Q: What is the target, and where does the binder sit?

A: It is a DUF2513 domain-containing protein from Pseudomonas, or possibly one domain of it. The binder, an antibody Fv, is modelled against a site made mostly of helices and loops.

Q: Here is the target sequence: MKRCLHFSAALLIYLEDTLDPLGADSYDLLNYFSDQLNAEEENEQALLQDRLSYHLAILEGAALIRGQTQEGDESLYYTLTWAGHDYLDAHRSDAPRSYAGLL

And the starting binder: VH: EVQLVESGGGVVQPGGSLRLSCVASGFTFSRLNINWVRQAPGKGLEWVAFVSYDGDQKYYAESVRGRFTISRDDSKNTVFLQMDSLRPEDTAIYYCAKGVFQFLLYGAVYWLSHWGQGTLVTVSS VL: QSALTQPASVSGSPGQSITISCTGTSSEIEDNRSISWYRQHPGEAPKAIIFDVSKRLSGISNRFSGSKFGNTASLTISGLQAEDEADYYCAAYAPKSPWLFGGGTKVTVL

Here is the predicted structure of the unmutated complex.
């Protein structure tokens, strides 16, 4: 599995635009990118979930995002870190013009 | 700690209606993804319906499609299951269950982490 | 009728190991569906015991283990105890799809 800079930038922009101070959970991310990528079929959903899992893991490993749980809720909520904002500010040109073909 | 309490069960005649409630408490933020799962007497578990935390995604088992409607009222931390055109085969204990969805390193994982005690629906003449 | 096939019953003596199978199609089990297991004691609600095929929930004994090979998921209970007498359900799930449950397996401790 390869790192996609376009997909990474799209993830960071989504988190930047998220108004909820807890950030976005796994369902928020899946729903948004499912809609943007027209991932309606079961095989397309599987590919999207694998890409989301991979990129969330490497972005968190690079300390660009932070995943947290809340007491009584095992769901992960993702926010940008300071470094994530800095990275996005320097790399907005990596954002895709269209989400088509990002699967 | 999340608690889920179902209510609204009872005895109805075929063709009747009931509205079940699932009240959630003990969490910091109202972001519950809720499933209804039923269990007929002496039988196994059967998934019935799902509503996402934002209400935008709703799915139904084929056996109830067009007869049951799931909805939520976030101001009351409550999910509803409106059951219309009830049939004897809808007789069951109805559970609400909290869905958990996480992205892990190499995949997504899902399970039903918290279950209510259930509410009994009996459809008989 | 269940989407996934489990044996109706399995029994064992205290201290023995038992295995419960859960079989579906390739798209139900083998592919990217999340597998979980639930225990239901008589008169109680189901309780999650295993998620992601093999991961135990907090507070679940390491006597419980899960595995998957091909289109069959398995739950193994080692060191069988009287408290393990219950009904056990496998489930398979992917987003935007129905939850699939097995028909349930009654475990009897002899």
């Amino acid at each position: 599995m390869k790192r996609c800079l376009h997909f990474s930038a799209a993830l960071l922009i989504y988190l930047e635009d998220t108004l909820d101070p807890l950030g976005a959970d796994s369902y928020d991310l899946l729903n948004y990118f499912s809609d943007q990528l027209n991932a309606e079929e079961e095989n397309e959903q599987a590919l999207l979930q694998d890409r989301l899992s991979y990129h969330l893991a490497i972005l968190e490993g690079a300390a660009l995002i932070r995943g947290q749980t809340q007491e009584g809720d095992e769901s992960l909520y993702y926010t940008l870190t300071w470094a994530g904002h800095d990275y996005l500010d320097a790399h907005r040109s990596d954002a895709p013009r269209s989400y088509a073909g990002l699967l | 700690e999340v608690q889920l309490v179902e209510s609204g069960g009872g005895v109805v005649q075929p063709g009747g209606s009931l509205r079940l409630s699932c009240v959630a408490s003990g969490f910091t933020f109202s972001r519950l993804n809720i499933n209804w799962v039923r269990q007929a007497p002496g039988k196994g578990l059967e998934w019935v319906a799902f509503v996402s935390y934002d209400g935008d995604q709703k799915y139904y088992a084929e056996s109830v499609r067009g007869r049951f409607t799931i909805s939520r009222d976030d101001s009351k931390n409550t999910v509803f299951l409106q059951m219309d055109s009830l049939r004897p085969e809808d007789t069951a204990i109805y559970y609400c269950a909290k869905g958990v969805f996480q992205f892990l390193l190499y995949g997504a994982v899902y399970w039903l982490s918290h279950w209510g005690q259930g509410t009994l629906v009996t459809v008989s003449s | 009728q269940s989407a996934l096939t489990q044996p109706a019953s399995v029994s064992g003596s205290p201290g023995q190991s038992i295995t419960i199978s859960c079989t579906g199609t390739s798209s139900e089990i083998e592919d990217n569906r999340s597998i979980s297991w639930y225990r239901q004691h008589p008169g109680e609600a189901p309780k999650a015991i295993i998620f992601d095929v093999s991961k135990r929930l907090s507070g679940i004994s390491n006597r419980f283990s899960g595995s998957k090979f091909g289109n069959t998921a398995s739950l193994t209970i080692s060191g069988l105890q009287a408290e393990d007498e219950a009904d056990y359900y496998c489930a398979a799930y992917a987003p935007k799809s129905p939850w699939l449950f097995g028909g349930g397996t009654k475990v009897t401790v002899l």

How should I read the results?

A: All structures and outcomes are model predictions, untested by experiment. Binder residues are marked VH or VL and numbered sequentially along each chain; unmarked residues are the target's.

Q: VH Phe103, in CDR-H3, rests against Ser26, Gln49, Leu52, Ser53 and Leu56. Suppose it became tyrosine. Would this be a poorer binder?

A: Yes, a poorer one is predicted, with no reliable pose. This partly nonpolar patch may not accommodate the added hydroxyl.

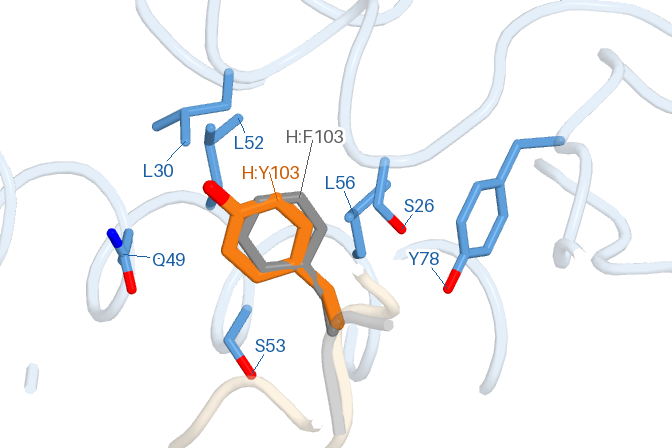
VH phenylalanine 103 (gray) to tyrosine (orange), with target residues in blue, including Leu52 and Leu56. These views use one predicted model apiece and draw its polar contacts as dashes; the text follows the consensus of the predictions, so the two can differ.

Q: VH Leu105 grazes Ser53, Tyr54 and Ala57. Does isoleucine there make the binder less effective?

A: No, it is modelled as equally effective. Isoleucine leans on Ala57, apparently to little benefit, and is not kept.

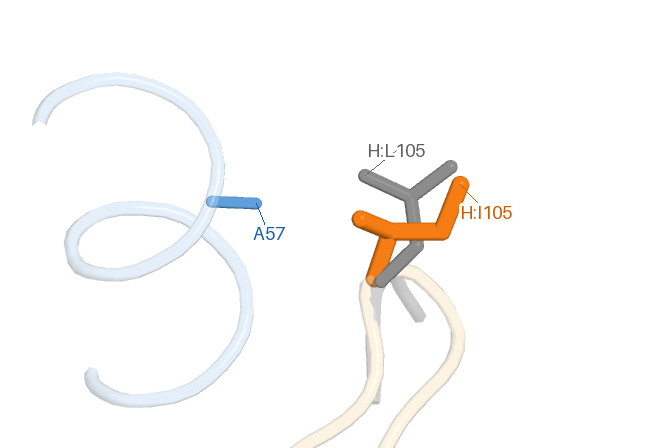
VH leucine 105 to isoleucine, beside Ala57.

Q: VH Tyr59, in CDR-H2, has no steady target contact. With valine there, would binding get stronger?

A: No, predicted binding stays about the same. Valine also lacks a steady contact, although VH Arg31 gains a hydrogen bond to the Gly23 backbone. Tyrosine stays.

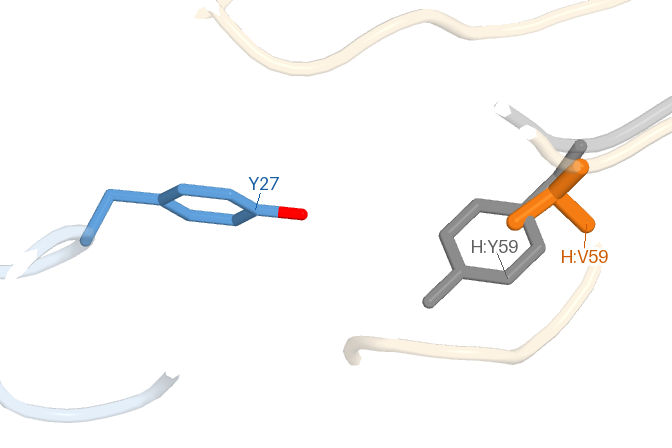
VH tyrosine 59 to valine, with Tyr27.

Q: VH Lys98, in CDR-H3, forms a salt bridge with Asp73. Suppose it became asparagine. Would binding suffer?

A: Yes, it is expected to, and the pose becomes uncertain. A shorter, neutral side chain probably cannot replace that charge pairing.

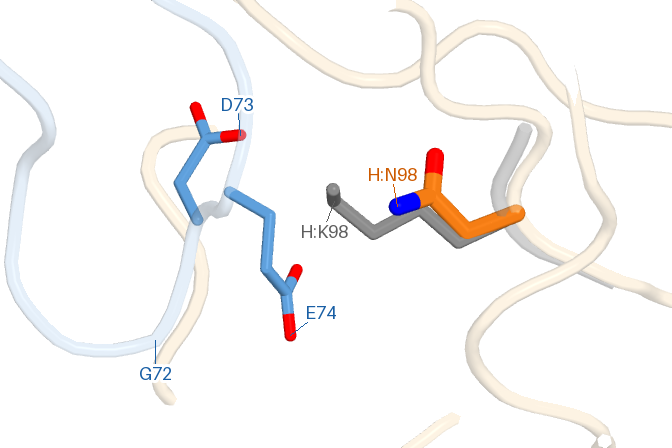
VH lysine 98 to asparagine, overlaid on the earlier pose near Asp73.

Q: Does VH phenylalanine 103 to histidine, at the Leu52 and Leu56 patch, make the binder less effective?

A: Yes, in the prediction, and no dependable pose emerges. A smaller, more polar ring likely suits those leucines less well.

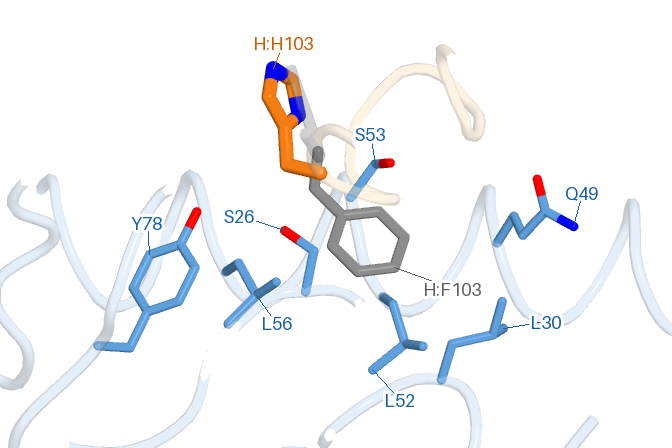
VH phenylalanine 103 to histidine, overlaid on the earlier pose near Leu52 and Leu56.

Q: Take VH phenylalanine 103 to serine at that patch, VH leucine 105 to isoleucine near Ala57, and VL arginine 33 to methionine, where CDR-L1 forms a salt bridge with Glu42. Would binding strengthen?

A: No, it is predicted to weaken, with the binder's placement uncertain. Losing the ring or the salt bridge could be responsible, but their effects cannot be separated. The starting sequence remains the working design.

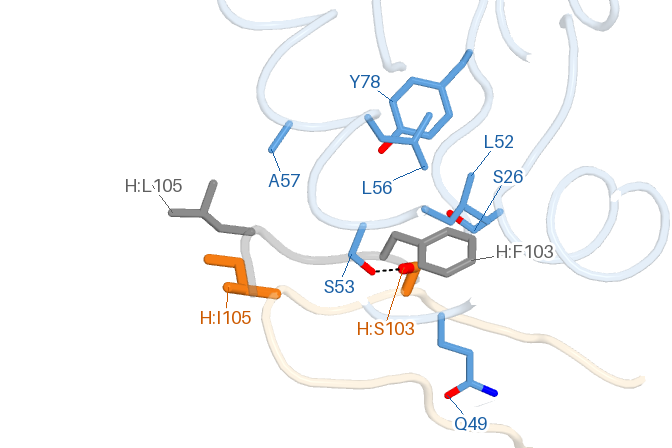
VH phenylalanine 103 to serine and leucine 105 to isoleucine, with Leu52, Leu56 and Ala57.

Q: VL Pro95, in CDR-L3, touches Leu30 and Gln49. Suppose it became phenylalanine. Would this be a poorer binder?

A: No, a better one is predicted, and it becomes the working design. The ring meets Tyr27, Leu30 and Asn31. Its broader surface plausibly outweighs contacts lost elsewhere with Gln45 and Gln49.

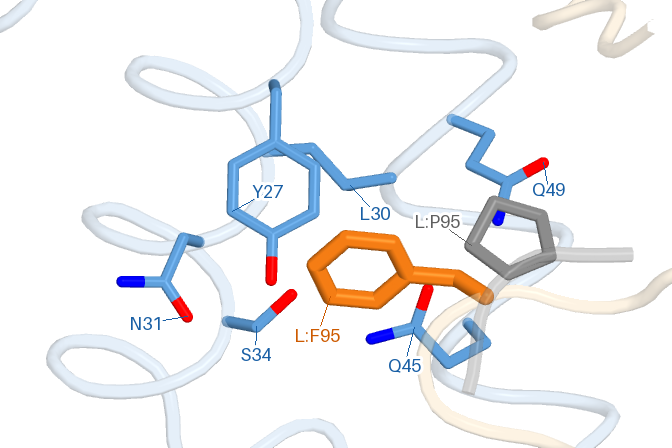
VL proline 95 to phenylalanine, with Tyr27, Leu30 and Asn31.

Q: VH Phe101, in CDR-H3, lies against Ser26 and Tyr27. Does leucine there make the binder less effective?

A: No, it is modelled as more effective, and the mutation is kept. Leucine retains both contacts, and two hydrogen bonds return: its backbone to Ser26, and VH Tyr110 to Gln49. Less bulk may let the loop settle better.

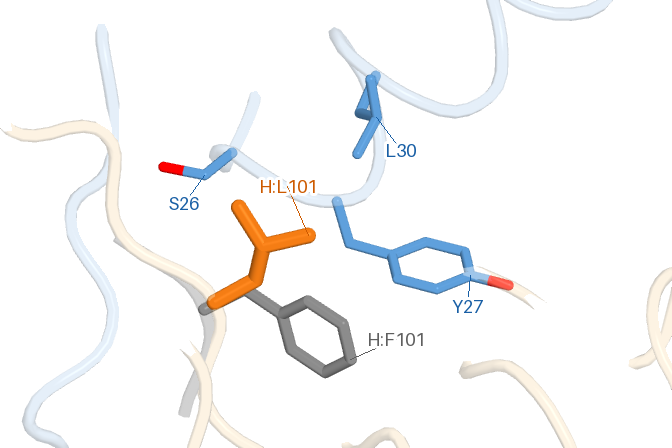
VH phenylalanine 101 to leucine, with Ser26, Tyr27 and Leu30.

Q: VL Asn32, in CDR-L1, contacts Ala46. If it were glutamate, would binding get stronger?

A: No, computed binding stays about the same. Glutamate only brushes Ala46, suggesting that this contact matters little. Asparagine stays.

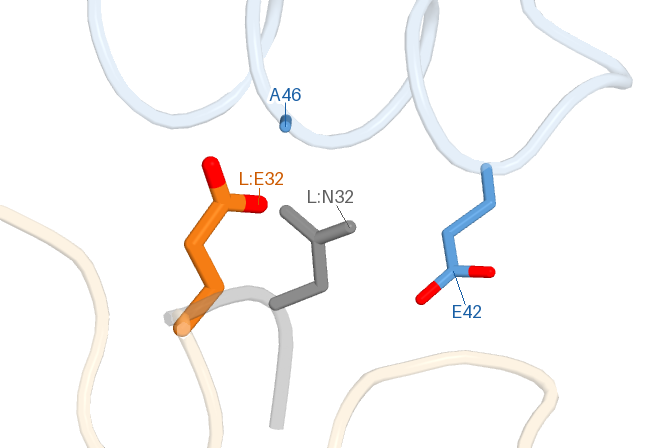
VL asparagine 32 to glutamate, with Glu42 and Ala46.

Q: Suppose VH Leu105, still skimming Ser53, Tyr54 and Ala57, became threonine. Would the binder be poorer?

A: No, it is predicted to be about as good, so leucine stays. Threonine's backbone hydrogen bonds to Ser53 while VH Leu104 loses such a bond, probably an even trade.

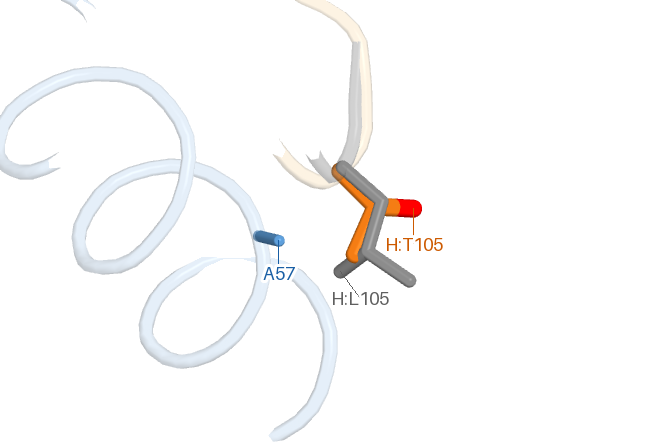
VH leucine 105 to threonine, beside Ala57.

Q: Does VL phenylalanine 95 to glutamate, replacing the ring against Tyr27, Leu30 and Asn31, make the binder less effective?

A: Yes, weaker binding is expected. Glutamate merely grazes Gln49. Lost packing is the likely cause, and negative charge may also sit badly near this acidic surface.

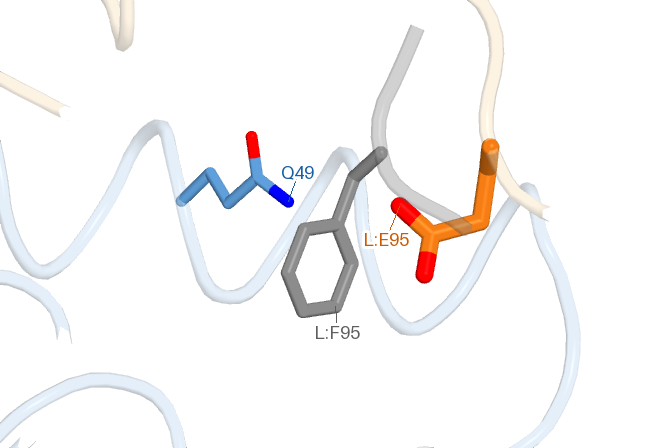
VL phenylalanine 95 to glutamate near Gln49, with the earlier binder overlaid on the new pose.

Q: VH His114, at the end of CDR-H3, just reaches Gly72. If it were tyrosine, would binding strengthen?

A: No, modelled binding stays about the same. Tyrosine rests more fully on Gly72, but glycine presumably offers little surface to bury. Histidine stays.

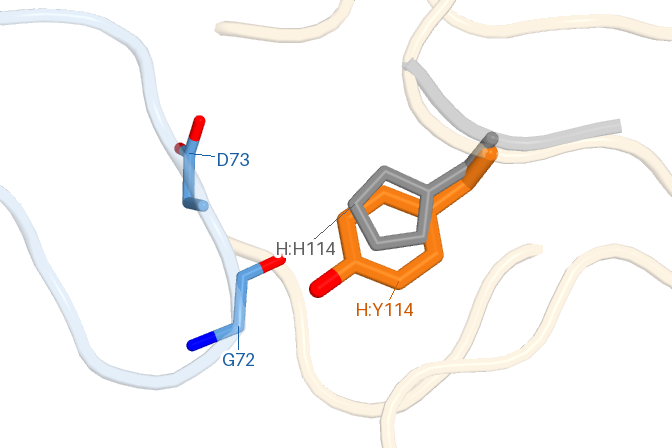
VH histidine 114 to tyrosine, with Gly72 and Asp73.

Q: VL Pro98, in CDR-L3, makes no lasting target contact. Suppose it became histidine. Would the binder be poorer?

A: No, it is predicted to be better, and this variant is carried forward. Histidine makes no lasting contact either, so the effect seems indirect. VH Phe103 and VH Tyr110 gain packing against Gln49, and the VH Ala108 backbone bonds to Ser53, while VL Phe95, VH Phe50 and VH Ser52 leave Tyr27. Removing proline may let the loops rearrange.

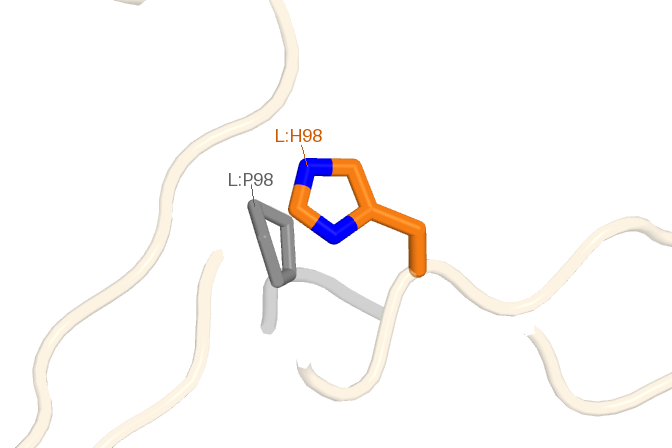
VL proline 98 to histidine, with no target residue close enough to show.

Q: VH Gly99, in CDR-H3, hardly reaches Tyr27. Does glutamine there make the binder less effective?

A: No, it is computed to be more effective and joins the working design. Glutamine hydrogen bonds to Tyr27, apparently spanning a gap that glycine leaves open.

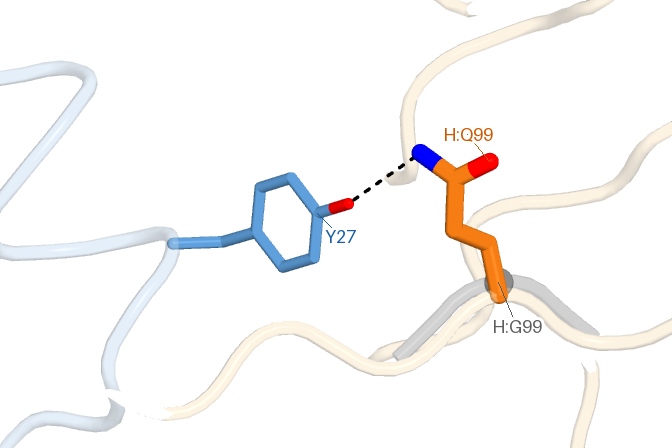
VH glycine 99 to glutamine, beside Tyr27.

Q: VL Phe95 now lies against Glu41, Glu42 and Gln45. If it were histidine, would binding get stronger?

A: No, it is predicted to weaken. Histidine keeps Glu42 and Gln45 but loses Glu41. The larger ring probably covers the carbon portions of these side chains better.

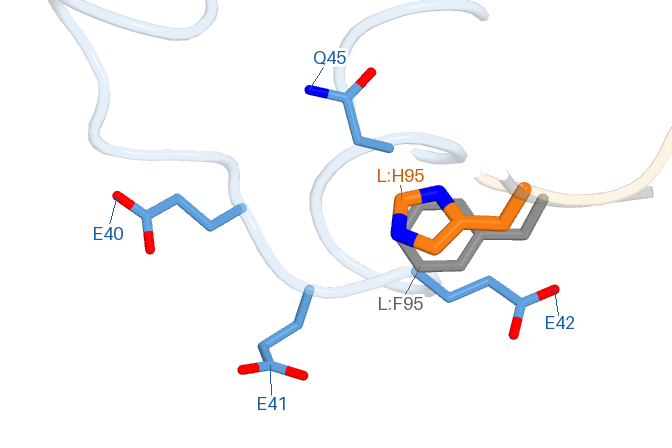
VL phenylalanine 95 to histidine, with Glu41, Glu42 and Gln45.

Q: VH Tyr110, in CDR-H3, hydrogen bonds to Gln49. Suppose it became phenylalanine. Would binding suffer?

A: No, it is expected to be about as good. The ring still lies against Gln49, so the hydroxyl seems dispensable. This variant is not adopted.

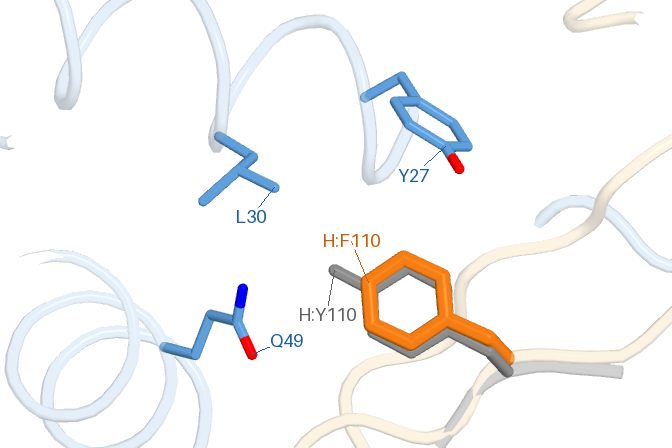
VH tyrosine 110 to phenylalanine, with Tyr27, Leu30 and Gln49.

Q: VH Tyr53, in CDR-H2, touches Tyr27 and hydrogen bonds to Asp28; VH Leu105 grazes Ala57; VH Tyr110 bonds to Gln49. Does combining VH tyrosine 53 to arginine, leucine 105 to proline and tyrosine 110 to phenylalanine make the binder less effective?

A: No, it is predicted to be more effective, and all three are kept. VH Arg53 forms salt bridges with Asp25 and Asp28 while still touching Tyr27. VH Phe110 meets Tyr27 and Gln49, and VH Pro105 has no steady contact. Charge pairing is a plausible explanation, but neither arginine nor proline is tested alone, so the credit belongs to the combination.

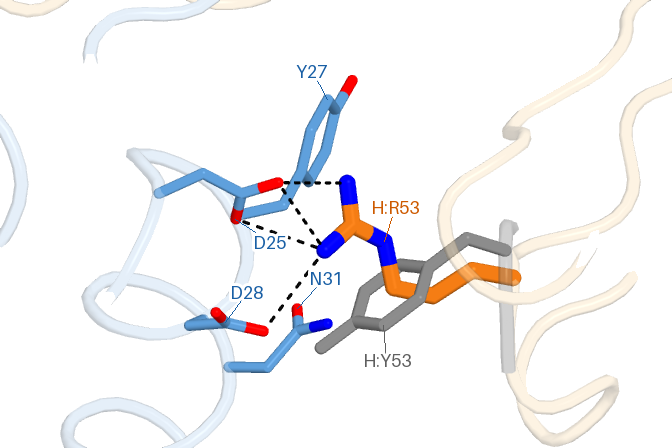
VH tyrosine 53 to arginine, with Asp25, Tyr27 and Asp28.

Q: Which design is best overall?

A: That variant, which has a confidently modelled interface and is predicted to bind far better than the start. It carries VH Arg53, Gln99, Leu101, Pro105 and Phe110, with VL Phe95 and His98.

Its sequence is: VH: EVQLVESGGGVVQPGGSLRLSCVASGFTFSRLNINWVRQAPGKGLEWVAFVSRDGDQKYYAESVRGRFTISRDDSKNTVFLQMDSLRPEDTAIYYCAKQVLQFLPYGAVFWLSHWGQGTLVTVSS VL: QSALTQPASVSGSPGQSITISCTGTSSEIEDNRSISWYRQHPGEAPKAIIFDVSKRLSGISNRFSGSKFGNTASLTISGLQAEDEADYYCAAYAFKSHWLFGGGTKVTVL

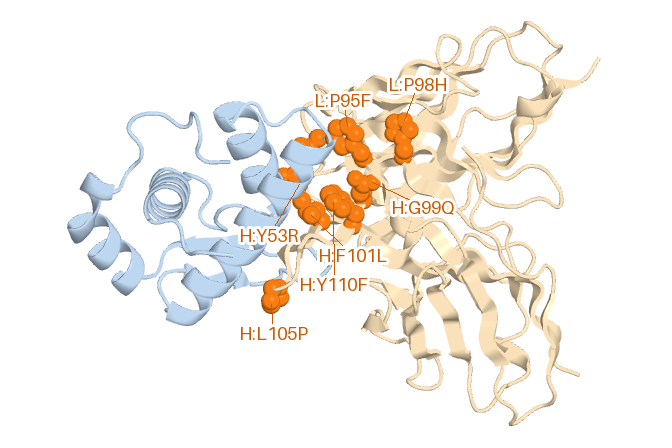
The final complex, with the target pale blue, the binder pale orange and the changed side chains as orange spheres.

Q: What does this target want from a binder?

A: The predictions favor nonpolar packing flanked by positive charge. CDR-H3 carries most of the interface, with VH Phe103 against Leu52 and Leu56, VH Leu101 against Ser26, Tyr27 and Leu30, and VH Gln99 hydrogen bonding to Tyr27. Around these, VH Lys98 pairs with Asp73, while VH Arg31 and VH Arg53 meet Asp25 and Asp28. Phenylalanine is favored at VL 95, and histidine over proline at VL 98.

The predictions argue against polar replacements at VH 103 or VL 95, and against removing the charge at VH 98. The single mutations tried at VH 59, 105, 110 and 114 and at VL 32 make little predicted difference.